# Side chains at the interface of a minibinder and a phage connector protein

The target is the phage gp6-like head-tail connector protein from Ligilactobacillus.

Target sequence: MSVDKTKLKLSLRIDGSLDDELLEAYIRAAESYIKNAVGADEGFYADNDLFDVAVIALASSYYTERTALSSTQLYPVNLTLNSIIGQLRGKFAEII

Starting binder sequence: STYMEKAEKVLNVLNTLIAYVQGETEKLSDKQKQILKDIKAFYEATKDDGTAEMFRKFLIAKGYIEDDPRSYGDVALIWILLNAMYEVLEAKQ

Here is the predicted structure of the unmutated complex.
Amino acid sequence: MSVDKTKLKLSLRIDGSLDDELLEAYIRAAESYIKNAVGADEGFYADNDLFDVAVIALASSYYTERTALSSTQLYPVNLTLNSIIGQLRGKFAEII
Amino acid sequence: STYMEKAEKVLNVLNTLIAYVQGETEKLSDKQKQILKDIKAFYEATKDDGTAEMFRKFLIAKGYIEDDPRSYGDVALIWILLNAMYEVLEAKQ
Repeated sequence: MSVDKTKLKLSLRIDGSLDDELLEAYIRAAESYIKNAVGADEGFYADNDLFDVAVIALASSYYTERTALSSTQLYPVNLTLNSIIGQLRGKFAEII
Repeated sequence: STYMEKAEKVLNVLNTLIAYVQGETEKLSDKQKQILKDIKAFYEATKDDGTAEMFRKFLIAKGYIEDDPRSYGDVALIWILLNAMYEVLEAKQ
């Protein structure tokens, strides 16, 4: 399973293509952040449902933060994000 | 209750959903299995109209989390994860 802008757009309920390049950039940023935090081999991410869901969620939060603009500040998500990263690290450790 | 205790309830919801996405629901406690059942029912009932705010209020009403603004971001991200989980898991069916 791989994350692409189509899955992200479904999660965000976006119908058009106006933001496609931006959404792809957020997916790449989210993948990089999570991969750097987890530190697993690239093969670990290829068929990883938790990784894919985490990438979609993080990219969605990047997009939501951008589109929410100055009127609303999102609260911290450290509890959720740190738990997901820790569980991905734990799953990687089980394989090796 | 302290915020650490409130945060533990939020993490319990999250860990329930992580077990679901990993196909490990048989390892969940009876309480967590009920949480998963109620969340699935909520998601199906709200389909295209559900929001993170509705989800947060639902969890509070069920007693699965306590109302605390410090957790609103985490609960909103859990809602986004829930939507993403359905996309990922339905693609495998």

All structures and outcomes here are computed predictions, and none has been confirmed by experiment.

## Around the target's Leu79 and Arg13

Q: Binder Asp74, in helix 4, lies against target Val77, Leu79 and Thr80 and hydrogen-bonds to the last two. What does phenylalanine in its place do?

A: Computed binding goes down sharply, and no reliable binding arrangement emerges. A phenyl ring cannot accept hydrogen bonds as a carboxylate does, so the substitution probably removes a polar anchor.

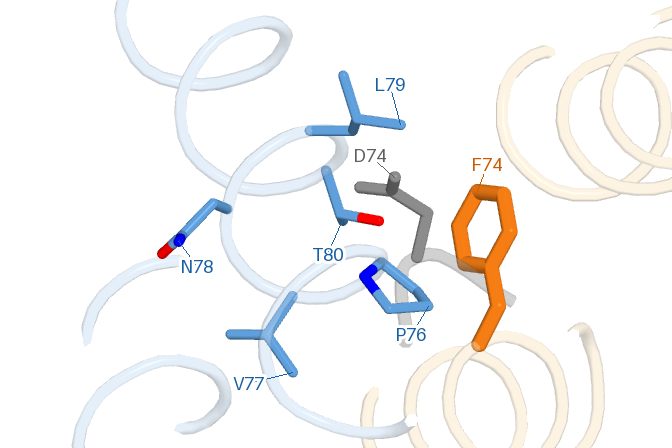
Phenylalanine (orange) in place of binder Asp74 (gray), with target Pro76 through Thr80 (blue). These views use one predicted model apiece and draw its polar contacts as dashes; the text follows the consensus of the predictions, so the two can differ.

Q: Binder Gly73 only grazes target Tyr75, Pro76 and Val77. How does glutamate fare in its place?

A: Predicted binding is about the same. Glu73 brushes target Leu74, and elsewhere packing is gained at target Ile84 but reduced at Tyr75, Val77 and Leu79. The glutamate seems to find no useful partner.

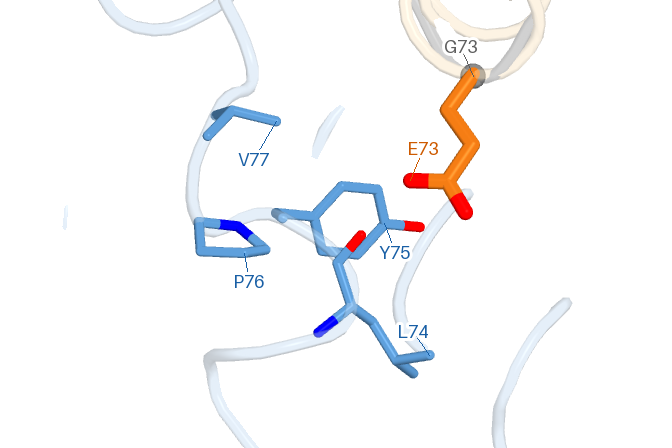
Glutamate in place of binder Gly73, beside target Leu74 through Val77.

Q: Binder Tyr3 skims target Leu79, binder Leu11 rests on it, and the backbone of binder Gly50 hydrogen-bonds to target Arg13. What follows from phenylalanine in place of both Tyr3 and Leu11, with glutamate in place of Gly50?

A: This variant is a poorer predicted binder. Its placement is too uncertain to interpret, and no single substitution can be blamed.

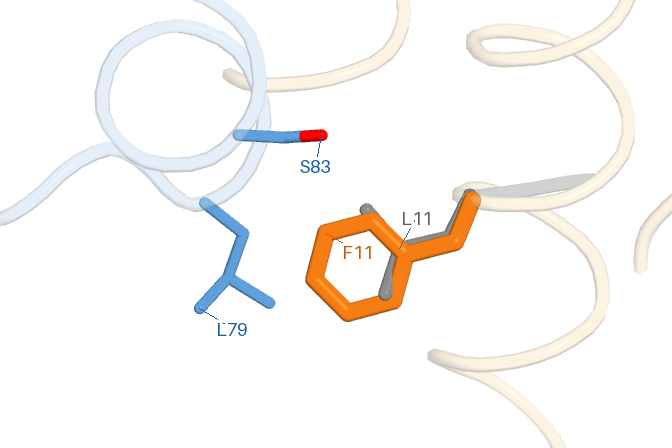
Phenylalanine in place of binder Leu11, near target Leu79 and Ser83.

Q: Asp49, in a binder loop, has marginal contact with target Arg13. What is the effect of histidine in its place?

A: The predicted effect is neutral. His49 is just as marginal, suggesting that this side chain contributes little.

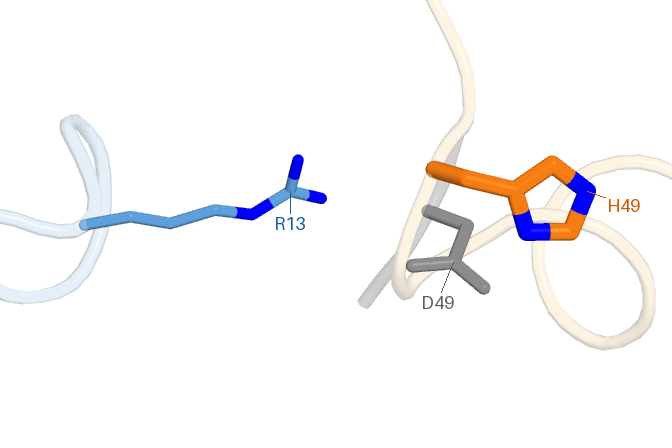
Histidine in place of binder Asp49, beside target Arg13.

## Where binder helices 1 and 4 meet the target's helices

Q: Binder Ile18, in helix 1, sits against target Leu50 and Gln87. What happens with tryptophan in its place?

A: The substitution is expected to reduce affinity greatly. The complex cannot be modelled with confidence, perhaps because the indole is too bulky for the space between the helices. The starting sequence remains the working design.

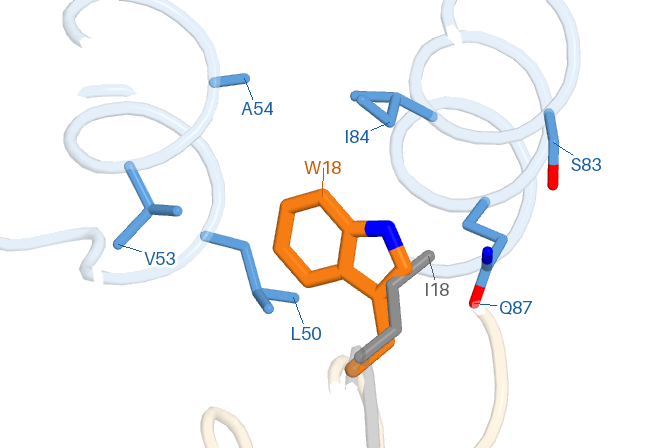
Tryptophan in place of binder Ile18, among target Leu50, Val53, Ile84 and Gln87.

Q: Binder Glu87, in helix 4, just reaches target Leu10. How does valine in its place compare?

A: The variant is a far better predicted binder and becomes the working design. Val87 nestles against target Lys7, Leu10 and Ser11, and binder Val88 gains contact with target Asp52, although packing at target Tyr75 and Ser60 is lost. A compact nonpolar group probably suits this patch better than a charge that is costly to bury.

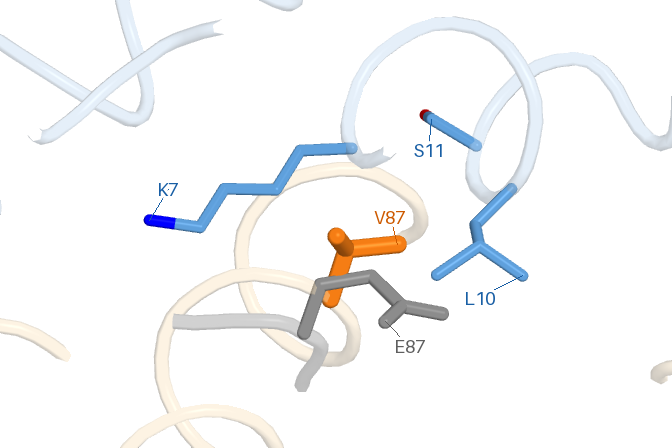
Valine in place of binder Glu87, with target Lys7, Leu10 and Ser11.

Q: Binder Glu24 forms a salt bridge with target Lys91, while binder Ala84 and Met85 touch target Val53, with Ala84 also meeting target Ile56. What comes of tyrosine in place of Glu24, glutamine in place of Ala84 and phenylalanine in place of Met85?

A: The predicted effect is strongly negative, with no dependable model of the complex. The lost charge or crowding around target Val53 could be responsible.

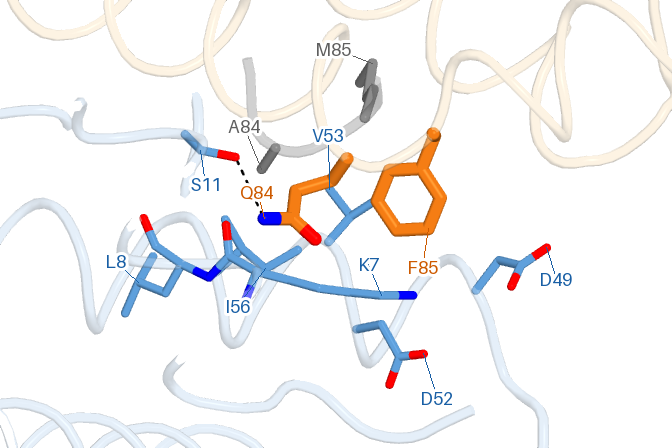
Glutamine and phenylalanine in place of binder Ala84 and Met85, near target Ser11, Val53 and Ile56.

Q: Binder Leu81 contacts target Ala57 and Ile84, and shares target Val53 with binder Ala84 and Met85. What about phenylalanine in place of Leu81, leucine in place of Ala84 and tryptophan in place of Met85?

A: Computed binding falls steeply, and the binder's position is again uncertain. Three enlargements on one helix face may overfill the interface, though this does not show how each behaves alone.

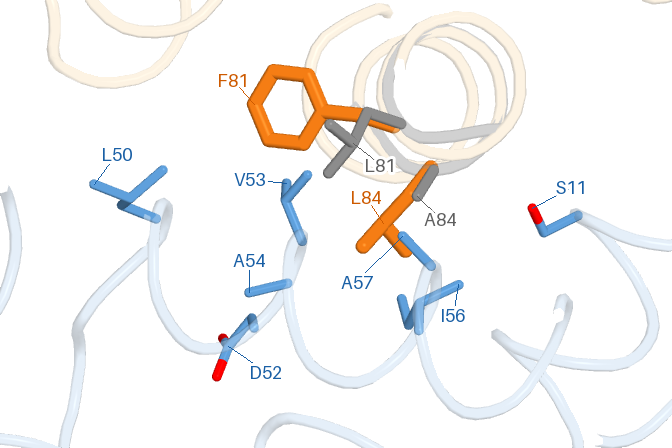
Phenylalanine and leucine in place of binder Leu81 and Ala84, overlaid on the earlier design's pose near target Val53, Ile56 and Ala57.

## Around the target's Lys91, Lys7 and Arg13

Q: Binder Gln22, in helix 1, leans on target Leu50. What does glutamate in its place change?

A: Expected affinity hardly moves. Glu22 keeps that contact and adds a salt bridge to target Lys91, which may be worth little because binder Glu24 already pairs with that lysine.

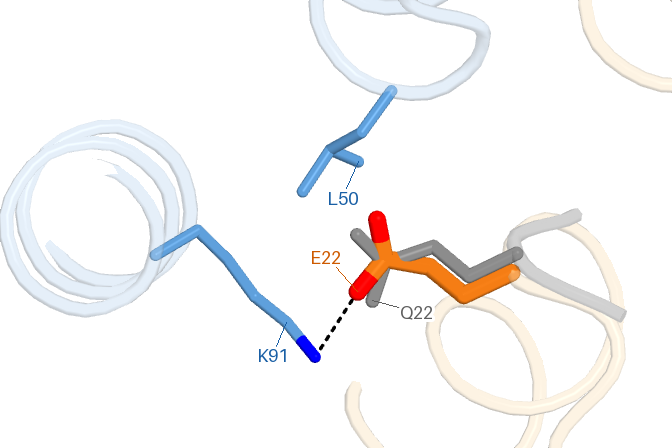
Glutamate in place of binder Gln22, with target Leu50 and Lys91.

Q: Binder Leu14 touches target Thr80, binder Glu24 pairs with target Lys91, and binder Ala91 grazes target Lys7. What results from phenylalanine in place of Leu14, proline in place of Glu24 and glutamate in place of Ala91?

A: The result is a much poorer predicted binder. Phe14 contacts target Thr80, Ser83 and Ile84, and Glu91 pairs with target Lys7, but Pro24 has no lasting partner. Binder Asp74 and Leu77 each lose an interaction with target Thr80. That disturbance or the missing salt bridge may outweigh the gains.

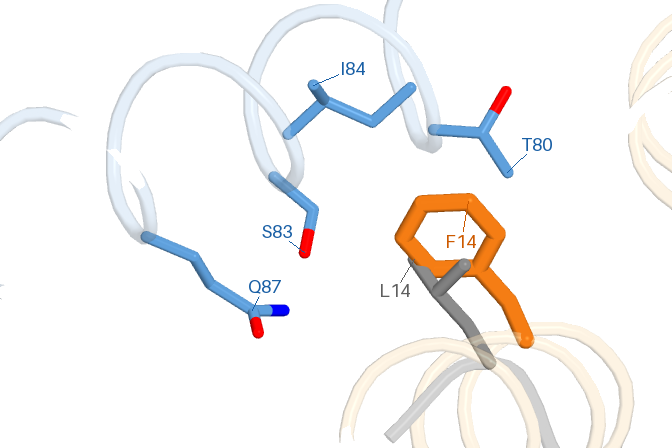
Phenylalanine in place of binder Leu14, near target Thr80, Ser83, Ile84 and Gln87.

Q: The backbone of Lys47, in a binder loop, hydrogen-bonds to target Arg13. How does aspartate in its place perform?

A: Computed binding stays about level. Asp47 only brushes the arginine, while packing is added at target Leu79 and Tyr75, so the changes may cancel. The working design still carries only the Val87 substitution.

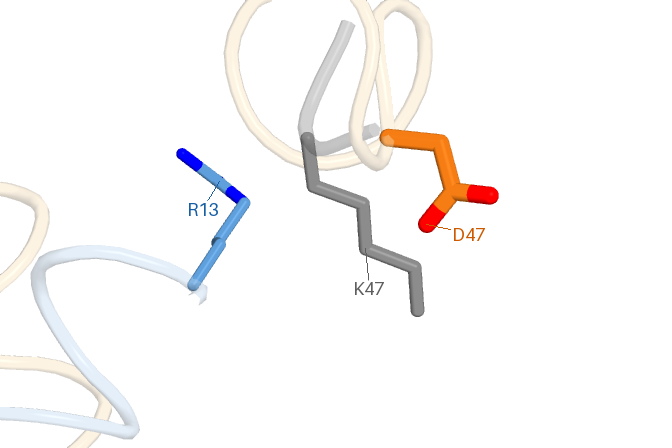
Aspartate in place of binder Lys47, beside target Arg13.

## The nonpolar centre and its border

Q: Binder Leu81, in helix 4, lies against target Val53, Ala57 and Ile84. What does phenylalanine in its place do alone?

A: It is expected to enhance affinity greatly and joins Val87 in the working design. Phe81 contacts target Leu50, Val53 and Ile84, probably filling this hydrophobic patch more fully. Binder Tyr43 gains a hydrogen bond to target Arg13, and packing is added at target Asn78 and Thr80. The earlier variant containing Phe81 therefore probably suffered from Leu84, Trp85 or the combined bulk.

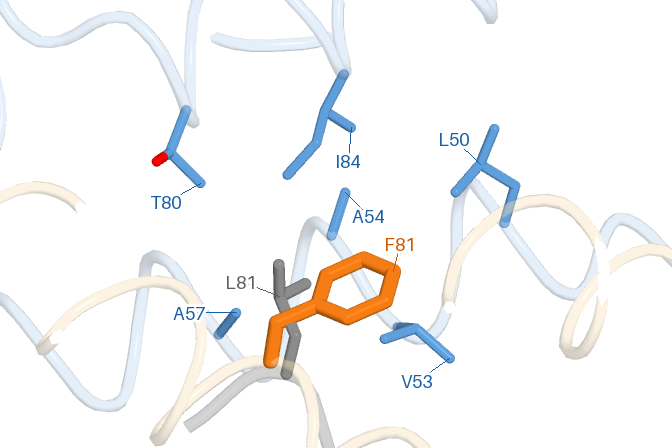
Phenylalanine in place of binder Leu81, among target Leu50, Val53, Ala57 and Ile84.

Q: Binder Asn15, in helix 1, hydrogen-bonds to target Gln87. What is the effect of serine in its place?

A: Predicted affinity is essentially unchanged. Ser15 makes no consistent contact with the target, so the hydrogen bond appears dispensable, perhaps because water can replace it.

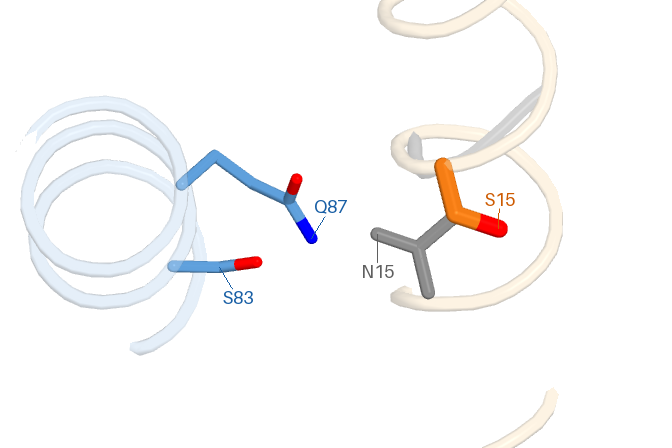
Serine in place of binder Asn15, near target Ser83 and Gln87.

Q: Binder Ala84 touches target Val53 and Ile56, and its backbone now hydrogen-bonds to target Ser11. How does valine fare in its place?

A: Computed binding goes down. Val84 keeps the packing and reaches target Ala57, but its bond to Ser11 disappears, as do the three outlying contacts that came with Phe81. Despite some gains elsewhere, the branched side chain may hold helix 4 out of position. Both earlier variants that enlarged this residue fit that reading.

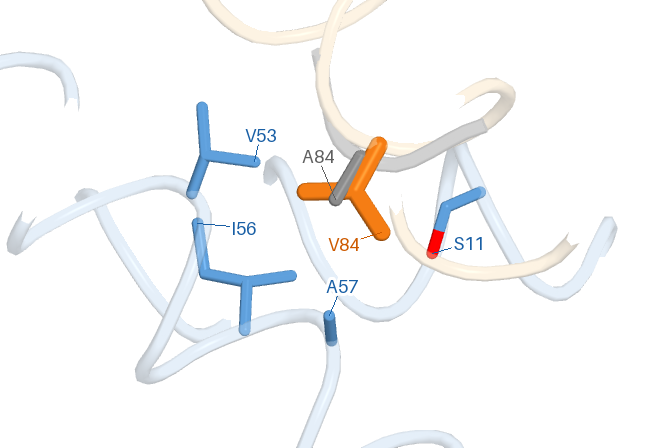
Valine in place of binder Ala84, with target Ser11, Val53, Ile56 and Ala57.

## Along binder helix 4

Q: Binder Arg70 has no stable target partner, binder Asp74 hydrogen-bonds to target Leu79 and Thr80, and binder Met85 now only skims target Val53. What happens with glutamine in place of Arg70, serine in place of Asp74 and tyrosine in place of Met85?

A: The predicted effect is negative. Gln70 remains unengaged and Tyr85 rests on target Val53, while Ser74 keeps only part of the aspartate's hydrogen-bond network. Bonds to target Arg13 and Ser11 are also lost. A weaker anchor at position 74 is plausible, though the variant does not isolate it.

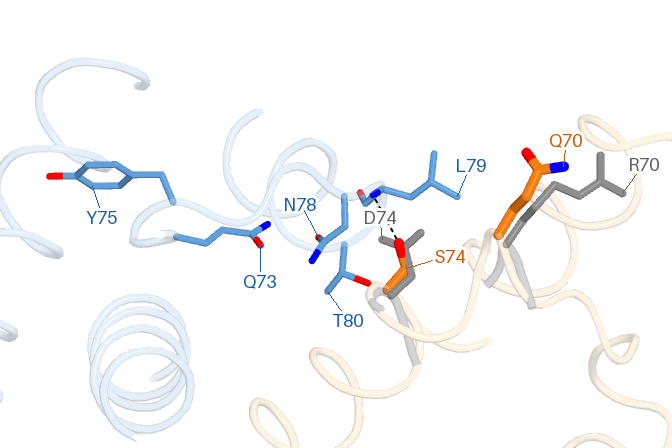
Glutamine and serine in place of binder Arg70 and Asp74, near target Tyr75, Asn78, Leu79 and Thr80.

Q: Binder Val87 sits against target Lys7, Leu10 and Ser11. What follows from tryptophan in its place?

A: This substitution is expected to reduce affinity by a wide margin. Trp87 retains target Leu10 and Ser11 but loses Lys7. Binder Tyr43 and Asn83 lose their hydrogen bonds to target Arg13, although binder Gly50 gains one. The patch seems to need small size as well as nonpolar character.

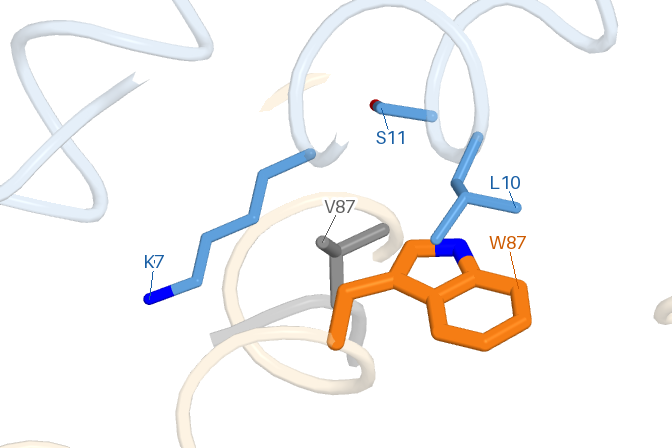
Tryptophan in place of binder Val87, with target Lys7, Leu10 and Ser11.

Q: Binder Asp74 engages target Asn78 through Thr80, binder Ile80 touches target Ala57 and Ser61, and binder Ala91 just reaches target Lys7. What comes of glutamate in place of both Asp74 and Ala91, with phenylalanine in place of Ile80?

A: Computed binding goes up, and all three substitutions enter the working design. Glu74 preserves the hydrogen bonds to target Leu79 and Thr80 and adds bonds to the target backbone at Pro76 and Asn78. Phe80 spans target Ala57, Ser60, Ser61 and Thr64, while Glu91 forms a salt bridge with target Lys7. Any of these may help, but none can be credited alone, and Glu91 also appears in a much poorer predicted binder.

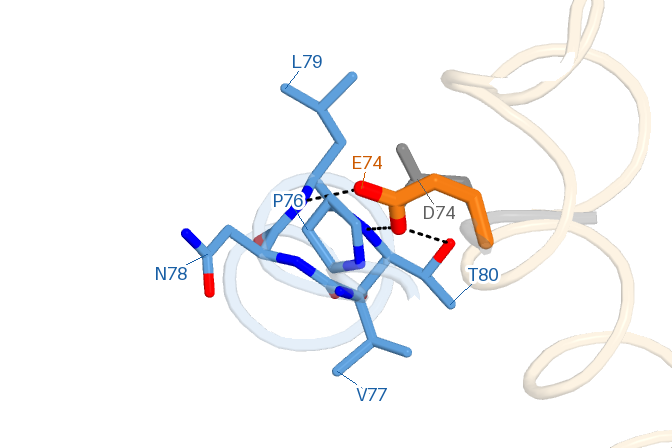
Glutamate in place of binder Asp74, with target Pro76 through Thr80.

## What the predictions favor for this target

The best design overall, a far better predicted binder than the start, carries Glu74, Phe80, Phe81, Val87 and Glu91.

Its sequence: STYMEKAEKVLNVLNTLIAYVQGETEKLSDKQKQILKDIKAFYEATKDDGTAEMFRKFLIAKGYIEDDPRSYGEVALIWFFLNAMYVVLEEKQ

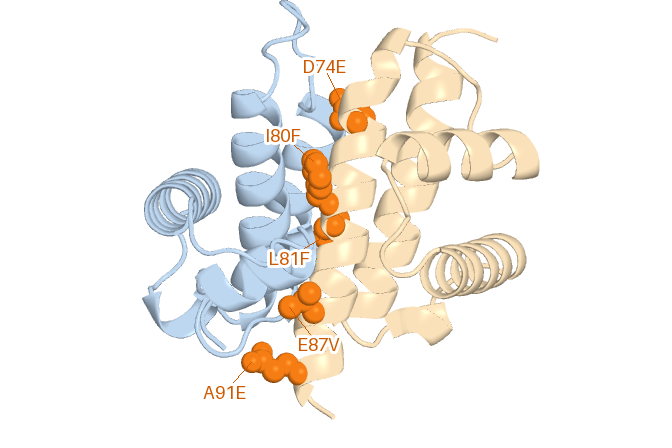
The whole final complex, with the target pale blue, the binder pale orange and side chains that differ from the start as orange spheres.

The predictions favor an interface carried by binder helix 4. The clearest preferences are phenylalanine at 81, against target Leu50, Val53 and Ile84, and a compact nonpolar residue at 87, against target Lys7, Leu10 and Ser11. Binder position 74 favors a carboxylate that can hydrogen-bond to the target backbone at Leu79 and Thr80, and position 84 does best as alanine. Binder Phe80 and Glu91 are supported only in combination with Glu74.

In binder helix 1, the aliphatic Leu11, Leu14 and Ile18 supply further packing. Polar binder residues surround target Arg13, and binder Glu24 pairs with target Lys91.

The predictions argue against phenylalanine at binder position 74, tryptophan at 18 or 87, and added bulk at 84. Polar substitutions at 15, 22, 47, 49 and 73 make little difference to computed binding, even when one adds a salt bridge.